# Side-chain changes in a minibinder against a DUF4136 protein

The starting design was a helical minibinder of 65 residues, modelled against a DUF4136 domain-containing protein from Cytophagales.

Target: MKRSDWFAMGLILSMIVGCENGSKFEHLVEKELSSGQRNDSLFLNFYFGITREEFFSRGWEQNKQGLIAQGPRNQNIKYIMPNNEKGNSPIQMLFYPVFDDQNKIKTMNLTFNYSGWSPWGRKYFSDSLAIALQDTLERWYGGNEFVLMPVEEKEVWVKLDGNRLISLTIEDEQYVRGFIKDLTHPENKIQ

Starting design: MRKVTPEDLQAKLDEVEATTDPKEKEKKKAELKALMDEALKEGDNSEAMNRIIRRVFMVLFGLGQ

Here is the predicted structure of the unmutated complex.
Amino acid sequence: MKRSDWFAMGLILSMIVGCENGSKFEHLVEKELSSGQRNDSLFLNFYFGITREEFFSRGWEQNKQGLIAQGPRNQNIKYIMPNNEKGNSPIQMLFYPVFDDQNKIKTMNLTFNYSGWSPWGRKYFSDSLAIALQDTLERWYGGNEFVLMPVEEKEVWVKLDGNRLISLTIEDEQYVRGFIKDLTHPENKIQ
Amino acid sequence: MRKVTPEDLQAKLDEVEATTDPKEKEKKKAELKALMDEALKEGDNSEAMNRIIRRVFMVLFGLGQ
């Protein structure tokens, strides 16, 4: 009688569940891409396919207007998201695009935190932030709701609207990391 | 005409950061922005160019505040 067979059976079940979850995400992407719907909008008058030159031109003007500022370590642009709820901390969004081989935006990388976060105040932890961000981004863009996709050991919230994938992942107790990606772009293709 | 290089941008950035006189610093910032605008039009998408453009842009943001 071999007790090692129990161990091997457990591994097979884990792989089957993992494949089913990945297949579920791939199915959702296939469905949305087959719709032919095209969404190029990001935020702050940025969108997929604008050139690097145009991105910096628009960013410069928005900085002069006080809308965006230098982020920490001179790596990302900082935007303080509008706050619709009295008494709540503002949400800080850090962003910078990824340019394709023709110097056009294909992806926007994002990091979020409550400005009022502290290790002593659980109200502004990233789990609460992730919920607030889903609500806010659903209002910004309309369309489909966020759907939870457990990928490996992380919870990934995804919002798919035709070509536009928005993703949110809790990084730690303070930060939510995300991106907005054009899935039709050759450099962004799933598989 | 000689193309703008990542080294050209770095040198101008170093000039701006080394300048303490406010009037001269504003003049050098304007020169740096003009040089960056020229580099952006040329379309060099090398890793070195993208890295220095990002740094220059963020420095100009901080100095323009």
């Amino acid at each position: 009688m071999k007790r090692s067979d129990w161990f091997a059976m457990g591994l097979i079940l884990s792989m089957i569940v993992g494949c089913e979850n990945g297949s579920k995400f791939e199915h959702l992407v296939e469905k949305e891409l087959s719709s032919g719907q095209r969404n190029d909008s990001l935020f702050l008058n940025f969108y997929f396919g604008i050139t690097r030159e145009e991105f910096f031109s628009r960013g410069w003007e928005q900085n002069k207007q006080g809308l965006i500022a230098q982020g920490p370590r001179n790596q990302n642009i900082k935007y303080i998201m509008p706050n619709n709820e009295k008494g709540n901390s503002p949400i800080q969004m850090l962003f910078y695009p990824v340019f394709d081989d023709q110097n056009k935006i294909k992806t926007m990388n994002l990091t979020f935190n409550y400005s009022g976060w502290s290790p002593w105040g659980r109200k502004y932890f990233s789990d609460s932030l992730a919920i607030a961000l889903q609500d806010t981004l659903e209002r910004w863009y309309g369309g489909n709701e966020f759907v939870l996709m457990p990928v490996e050991e992380k919870e990934v919230w995804v919002k798919l609207d035709g070509n536009r994938l928005i993703s949110l992942t809790i990084e730690d107790e303070q930060y939510v990391r995300g991106f907005i990606k054009d899935l039709t772009h050759p450099e962004n293709k799933i598989q | 005409m000689r193309k703008v290089t990542p080294e050209d941008l770095q040198a101008k950035l170093d000039e701006v950061e080394a300048t303490t006189d406010p009037k001269e610093k504003e003049k050098k910032k304007a020169e740096l922005k003009a040089l960056m605008d020229e580099a952006l039009k040329e379309g060099d998408n090398s890793e070195a160019m993208n890295r220095i453009i990002r740094r220059v842009f963020m420095v100009l943001f901080g100095l323009g505040q």

The binder's second and third helices lay against a target helix carrying Arg52, Phe56 and Trp60, while the loop between them hydrogen-bonded to target Arg52, Asp101 and Asn103. The third helix also reached the target's loop around Gln70 to Asn76, and nearby Ile77 and Tyr96. All structures and binding outcomes here were computed predictions, and none was measured.

## Trial 1: Lys33Met/Phe61Tyr

With Lys33Met/Phe61Tyr, predicted affinity fell sharply. Binder Lys33 had rested on target Trp60, and Phe61 among target Trp60, Asn63, Ile68 and Ile77. The added hydroxyl may have crowded that site, but the complex could not be modelled reliably.

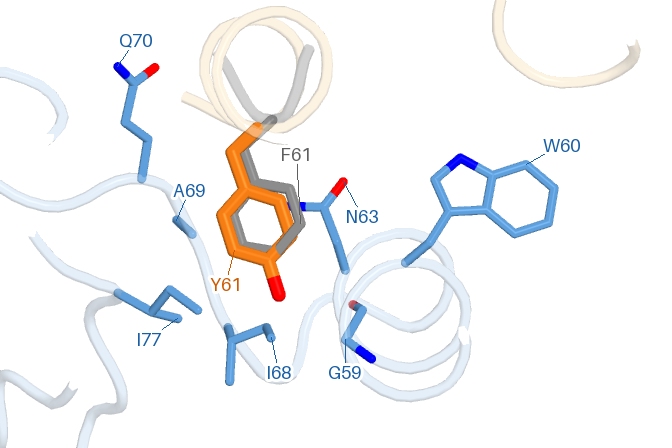
Phe61Tyr beside target Trp60, Asn63 and Ile77, with the old side chain gray, the new one orange and target residues blue. Here and below, any dashes link polar atoms that lie close in one sampled model; a bond that most other predictions lack is treated as absent in the text.

## Trial 2: Asn50Asp/Met58Gln

Asn50Asp/Met58Gln was predicted to bind more tightly and became the working design. Gln58 added hydrogen bonds to the backbone of target Gly71 and Asn74, which methionine could not donate. That plausibly helped more than Asp50, which lost asparagine's hydrogen bond to target Arg52.

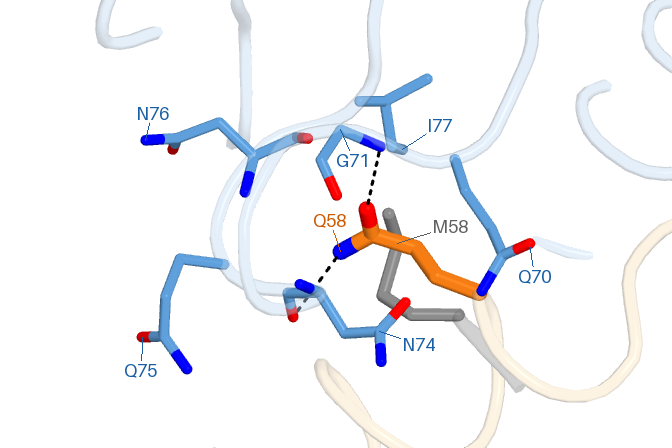
Met58Gln with target Gln70, Gly71 and Asn74.

## Trial 3: Arg55Tyr/Phe57Ile

Arg55Tyr/Phe57Ile made a much poorer predicted binder. Arg55 had touched target Asn74, and Phe57 had spanned target Phe56, Gly59, Trp60 and Ile77. Isoleucine perhaps could not cover that surface, though no dependable pose emerged to show it.

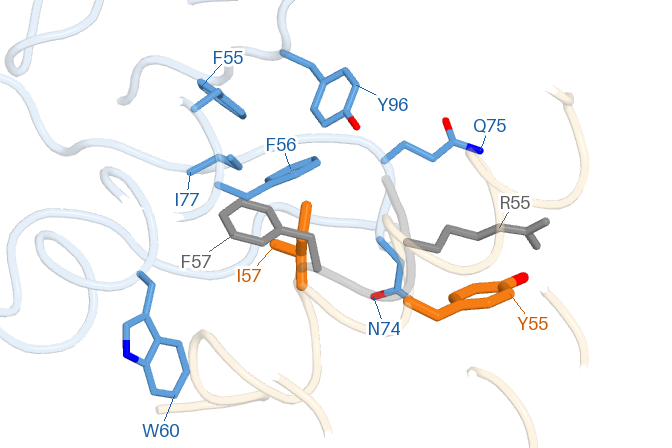
Phe57Ile and Arg55Tyr with target Phe56, Trp60, Asn74 and Ile77.

## Trial 4: Asp44Ser/Arg54His

Predicted affinity was far lower for Asp44Ser/Arg54His. Asp44's backbone had hydrogen-bonded to target Arg52, while Arg54 had bonded to target Asn76 and the Gln75 backbone and leaned on Tyr96. Histidine has less reach, but the new placement was too uncertain to interpret.

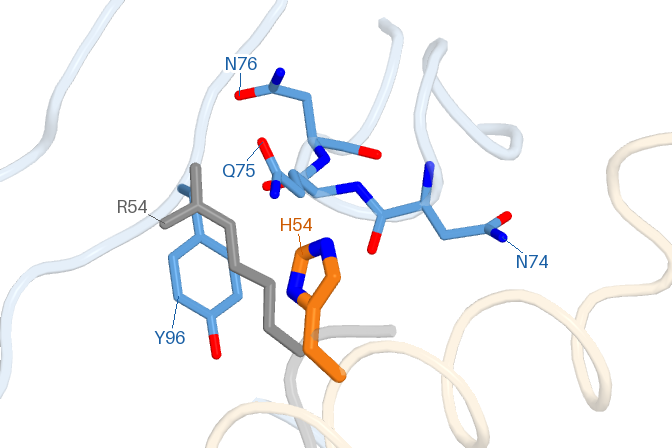
Arg54His with target Gln75, Asn76 and Tyr96.

## Trial 5: Lys29Gly/Phe61Leu

Lys29Gly/Phe61Leu raised predicted affinity, and both changes were carried forward. Position 29 made no lasting target contact in either form. Leu61 kept the ring's neighbors except target Ile68, and binder Gln58 gained a hydrogen bond to the target's Asn76 backbone. The smaller side chain may have let the helix settle better.

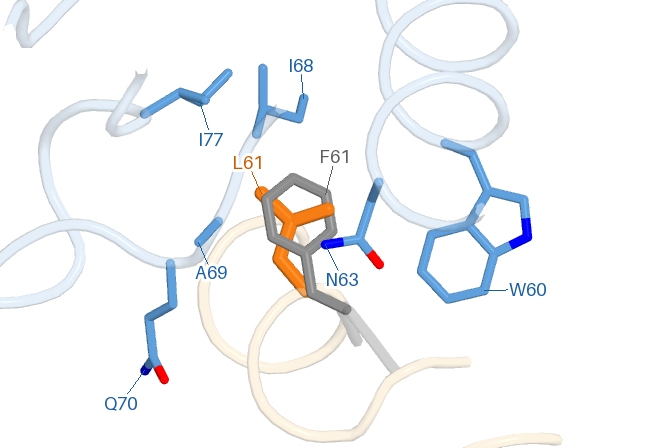
Phe61Leu with target Trp60, Asn63, Ile68 and Ile77.

## Trial 6: Leu40Asn/Arg54Phe

Leu40Asn/Arg54Phe was predicted to bind far more weakly. Asn40 hydrogen-bonded to target Arg52 but gave up leucine's contact with Phe56. Phe54 touched more of the target, including Ile77 and Pro97, yet lost arginine's bonds to Gln75 and Asn76. Extra packing apparently did not repay these losses.

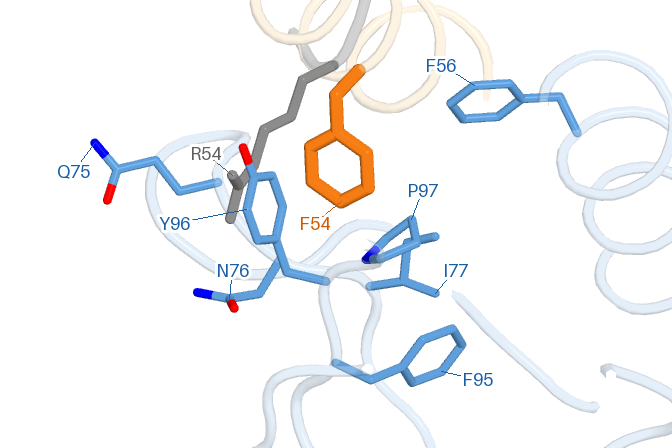
Arg54Phe with target Gln75, Asn76, Tyr96 and Pro97.

## Trial 7: Arg54Asp/Gln58Tyr

Arg54Asp/Gln58Tyr lowered predicted affinity greatly. Asp54 turned from target Gln75 and Asn76 to form a salt bridge with Arg52 and a hydrogen bond with Tyr96. Tyr58 still bonded to target Gly71 but left Asn76 and Ile77. The binder's loop also lost its original hydrogen bonds, suggesting a wider disturbance.

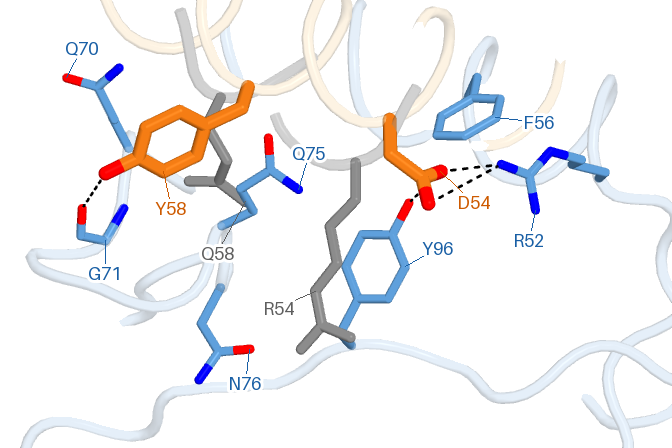
Gln58Tyr and Arg54Asp with target Arg52, Gly71, Asn76 and Tyr96.

## Trial 8: Lys33Asp/Gln58Ala

After Lys33Asp/Gln58Ala, predicted affinity dropped steeply. Asp33 lacked the long hydrocarbon stem that lysine had laid against target Trp60. Ala58 touched only target Asn74, with no amide to bond to the loop's backbone. Either loss could have mattered.

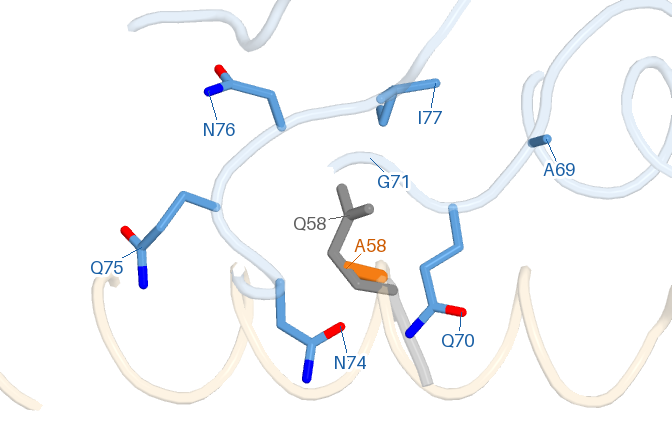
Gln58Ala with target Gly71, Asn74, Asn76 and Ile77.

## Trial 9: Lys41Arg/Arg54Asn

Lys41Arg/Arg54Asn was a far poorer predicted binder. Position 41 only grazed target Glu53, before and after. Asn54 kept the links to target Gln75's backbone and Tyr96 but lost Asn76, and binder Gln58 slipped off target Asn76 and Ile77. A shorter polar side chain seemed an incomplete substitute.

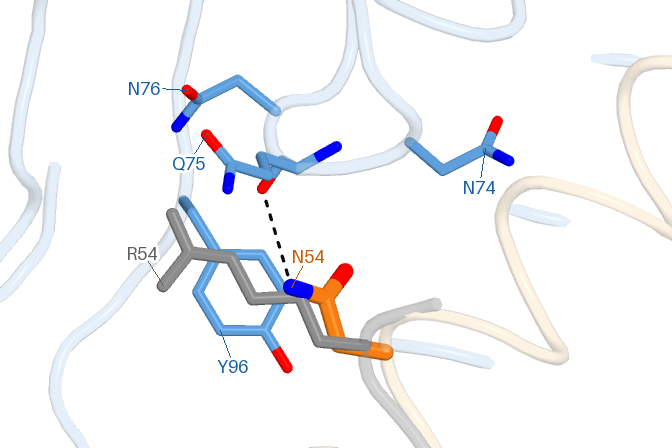
Arg54Asn with target Gln75, Asn76 and Tyr96.

## Trial 10: Asp44Tyr/Arg54Phe

For Asp44Tyr/Arg54Phe, predicted binding was much weaker. Tyr44 still engaged target Arg52, but the binder's loop let go of target Asp101 and Asn103. Phe54 again traded hydrogen bonds for nonpolar contact, so polar links were lost in both regions.

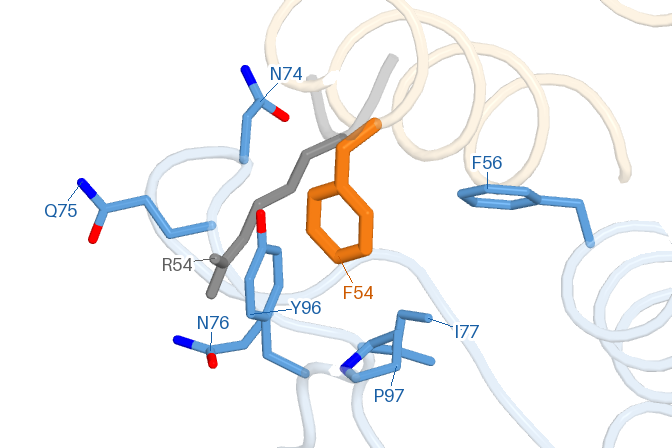
Arg54Phe with target Phe56, Gln75, Asn76 and Tyr96.

## Trial 11: Leu60Gln/Leu61Ala

Leu60Gln/Leu61Ala brought a large fall in predicted affinity. Binder position 60 merely brushed target Trp60 either way. Ala61 lost target Trp60 and Ile77 and scarcely reached Asn63, Ala69 and Gln70, probably leaving this site underfilled.

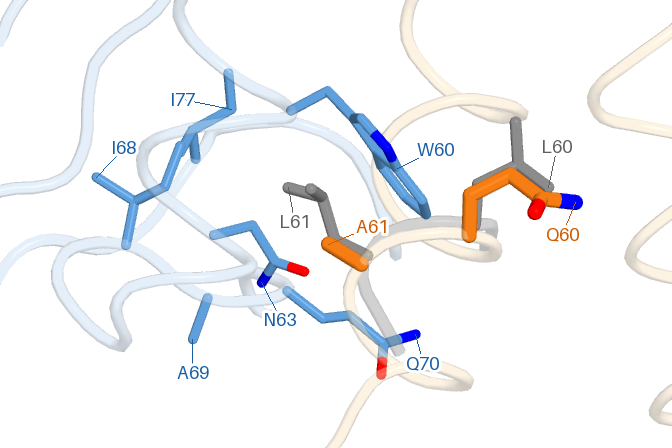
Leu61Ala and Leu60Gln with target Trp60, Asn63, Ala69 and Gln70.

## Trial 12: Lys41Arg/Phe57Leu

Lys41Arg/Phe57Leu was predicted to bind more weakly. Arg41 again stayed at the interface's edge. Leu57 held target Phe56 and Ile77 but lost Gly59. Glycine leaves a shallow hollow on a helix, which a flat ring may fill better.

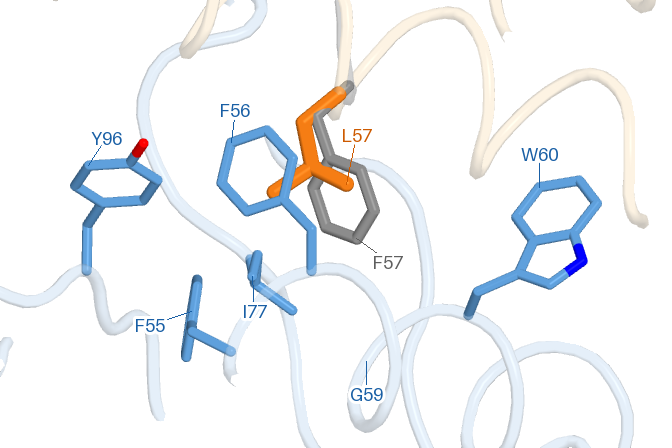
Phe57Leu with target Phe56, Gly59 and Ile77.

## Trial 13: Leu40His/Arg54Ser

Predicted affinity was much lower with Leu40His/Arg54Ser. The changes removed the leucine lying on target Arg52, Glu53 and Phe56 and the arginine bonding to target Gln75 and Asn76. No trustworthy arrangement remained from which to read new contacts.

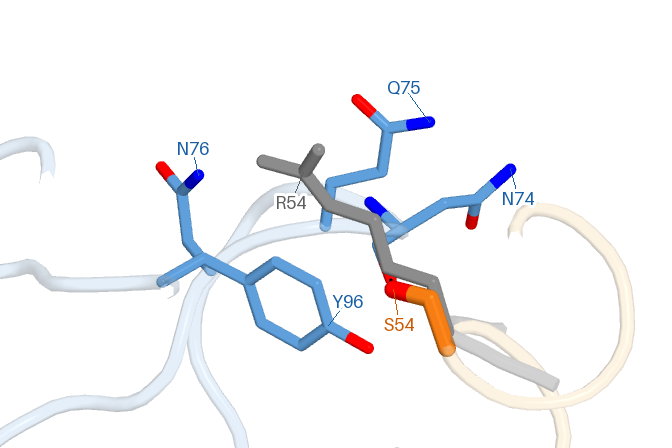
Arg54Ser with target Gln75, Asn76 and Tyr96.

## Trial 14: Asp37Ile/Leu61Ile

Asp37Ile/Leu61Ile was a better predicted binder and became the working design. Asp37 had made no persistent contact, whereas Ile37 settled against target Trp60. Ile61 kept target Asn63, Ala69 and Gln70 but released Trp60 and Ile77. Binder Met36 and Phe57 also gained contact with target Trp60, so fuller nonpolar cover of that ring may explain the gain.

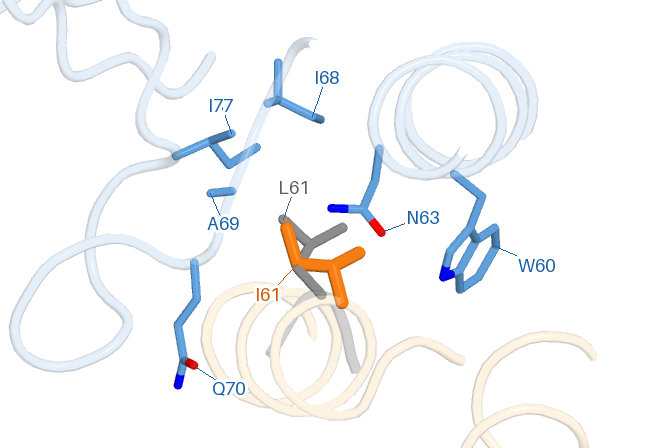
Leu61Ile with target Trp60, Asn63, Ala69 and Gln70.

## Trial 15: Leu40Phe/Phe57Tyr

With Leu40Phe/Phe57Tyr, predicted affinity fell a long way. Phe40 kept leucine's partners and added target Glu53. Tyr57 hydrogen-bonded to the backbone of target Phe56 but lost Gly59 and Ile68, and binder Ile37 came off target Trp60. The added bulk may have shifted the helices.

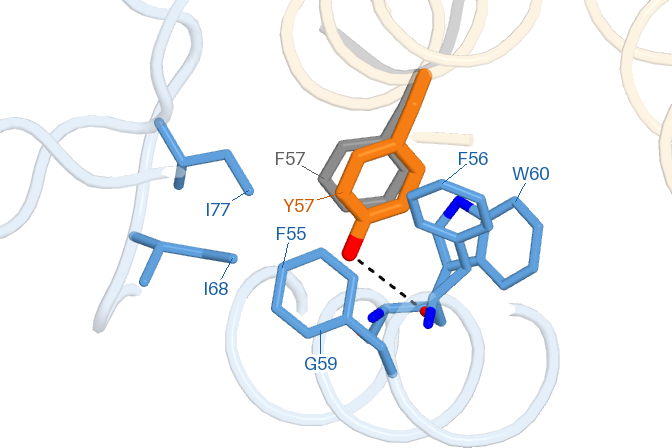
Phe57Tyr with target Phe56, Gly59, Trp60 and Ile68.

## Trial 16: Ala39Glu/Arg55Lys

Ala39Glu/Arg55Lys left predicted affinity about the same, and the working design stayed. Glu39 gave up only a glancing contact with target Arg52. Lys55 lay against target Asn74 as arginine had, suggesting that either long, positive side chain served.

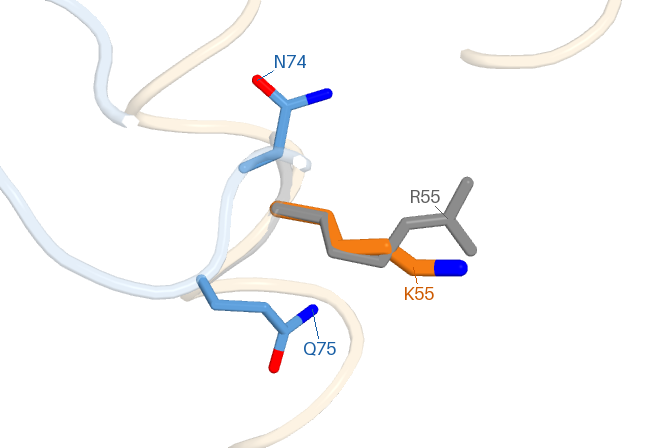
Arg55Lys with target Asn74 and Gln75.

## Trial 17: Leu40Glu/Asp44Arg

Leu40Glu/Asp44Arg was predicted to bind much more weakly. Glu40 formed a salt bridge with target Arg52 but abandoned Phe56. Arg44 lost the backbone bond to target Arg52, perhaps through repulsion between like charges, and binder Asn45 released target Asp101.

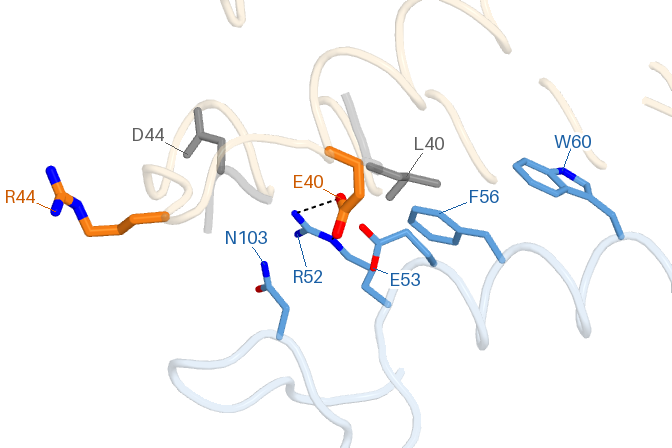
Leu40Glu and Asp44Arg with target Arg52, Glu53 and Phe56.

## The final design and what this target wants

The best design came from trial 14 and carried Lys29Gly/Asp37Ile/Asn50Asp/Met58Gln/Phe61Ile. It was a far better predicted binder than the start, with a confidently modelled interface.

Final design: MRKVTPEDLQAKLDEVEATTDPKEKEKKGAELKALMIEALKEGDNSEAMDRIIRRVFQVLIGLGQ

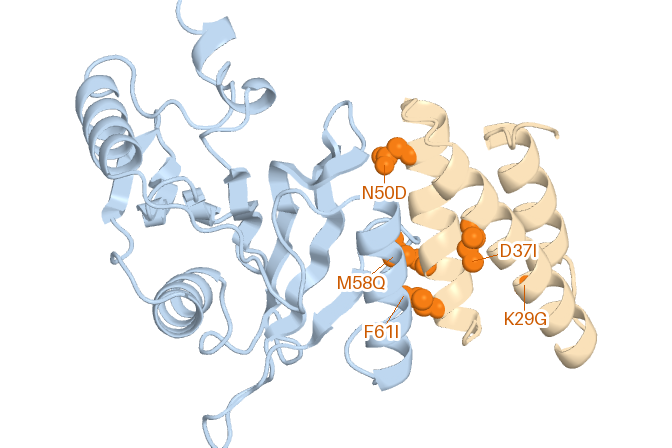
The final complex, with the target pale blue, the binder pale orange and side chains differing from the start as orange spheres.

Because changes came in pairs, each position's preference remained an inference. Against target Phe56 and Trp60, the predictions favored nonpolar cover from binder Met36, Ile37, Leu40, Ile53, Phe57 and the stem of Lys33. Position 57 did best as phenylalanine, and position 61 as a medium-sized aliphatic residue, leucine or isoleucine.

Along the target's Gln70 to Asn76 loop, they favored long hydrogen-bond donors, Arg54 and Gln58, with arginine or lysine at 55. They also favored keeping the binder's Gly43 to Asn45 loop bonded to target Arg52, Asp101 and Asn103.

The changes to avoid, by these predictions, were replacing Arg54, putting alanine or tyrosine at 58 or 61, and trading Leu40's nonpolar contact for a polar one, even when that offered a new salt bridge.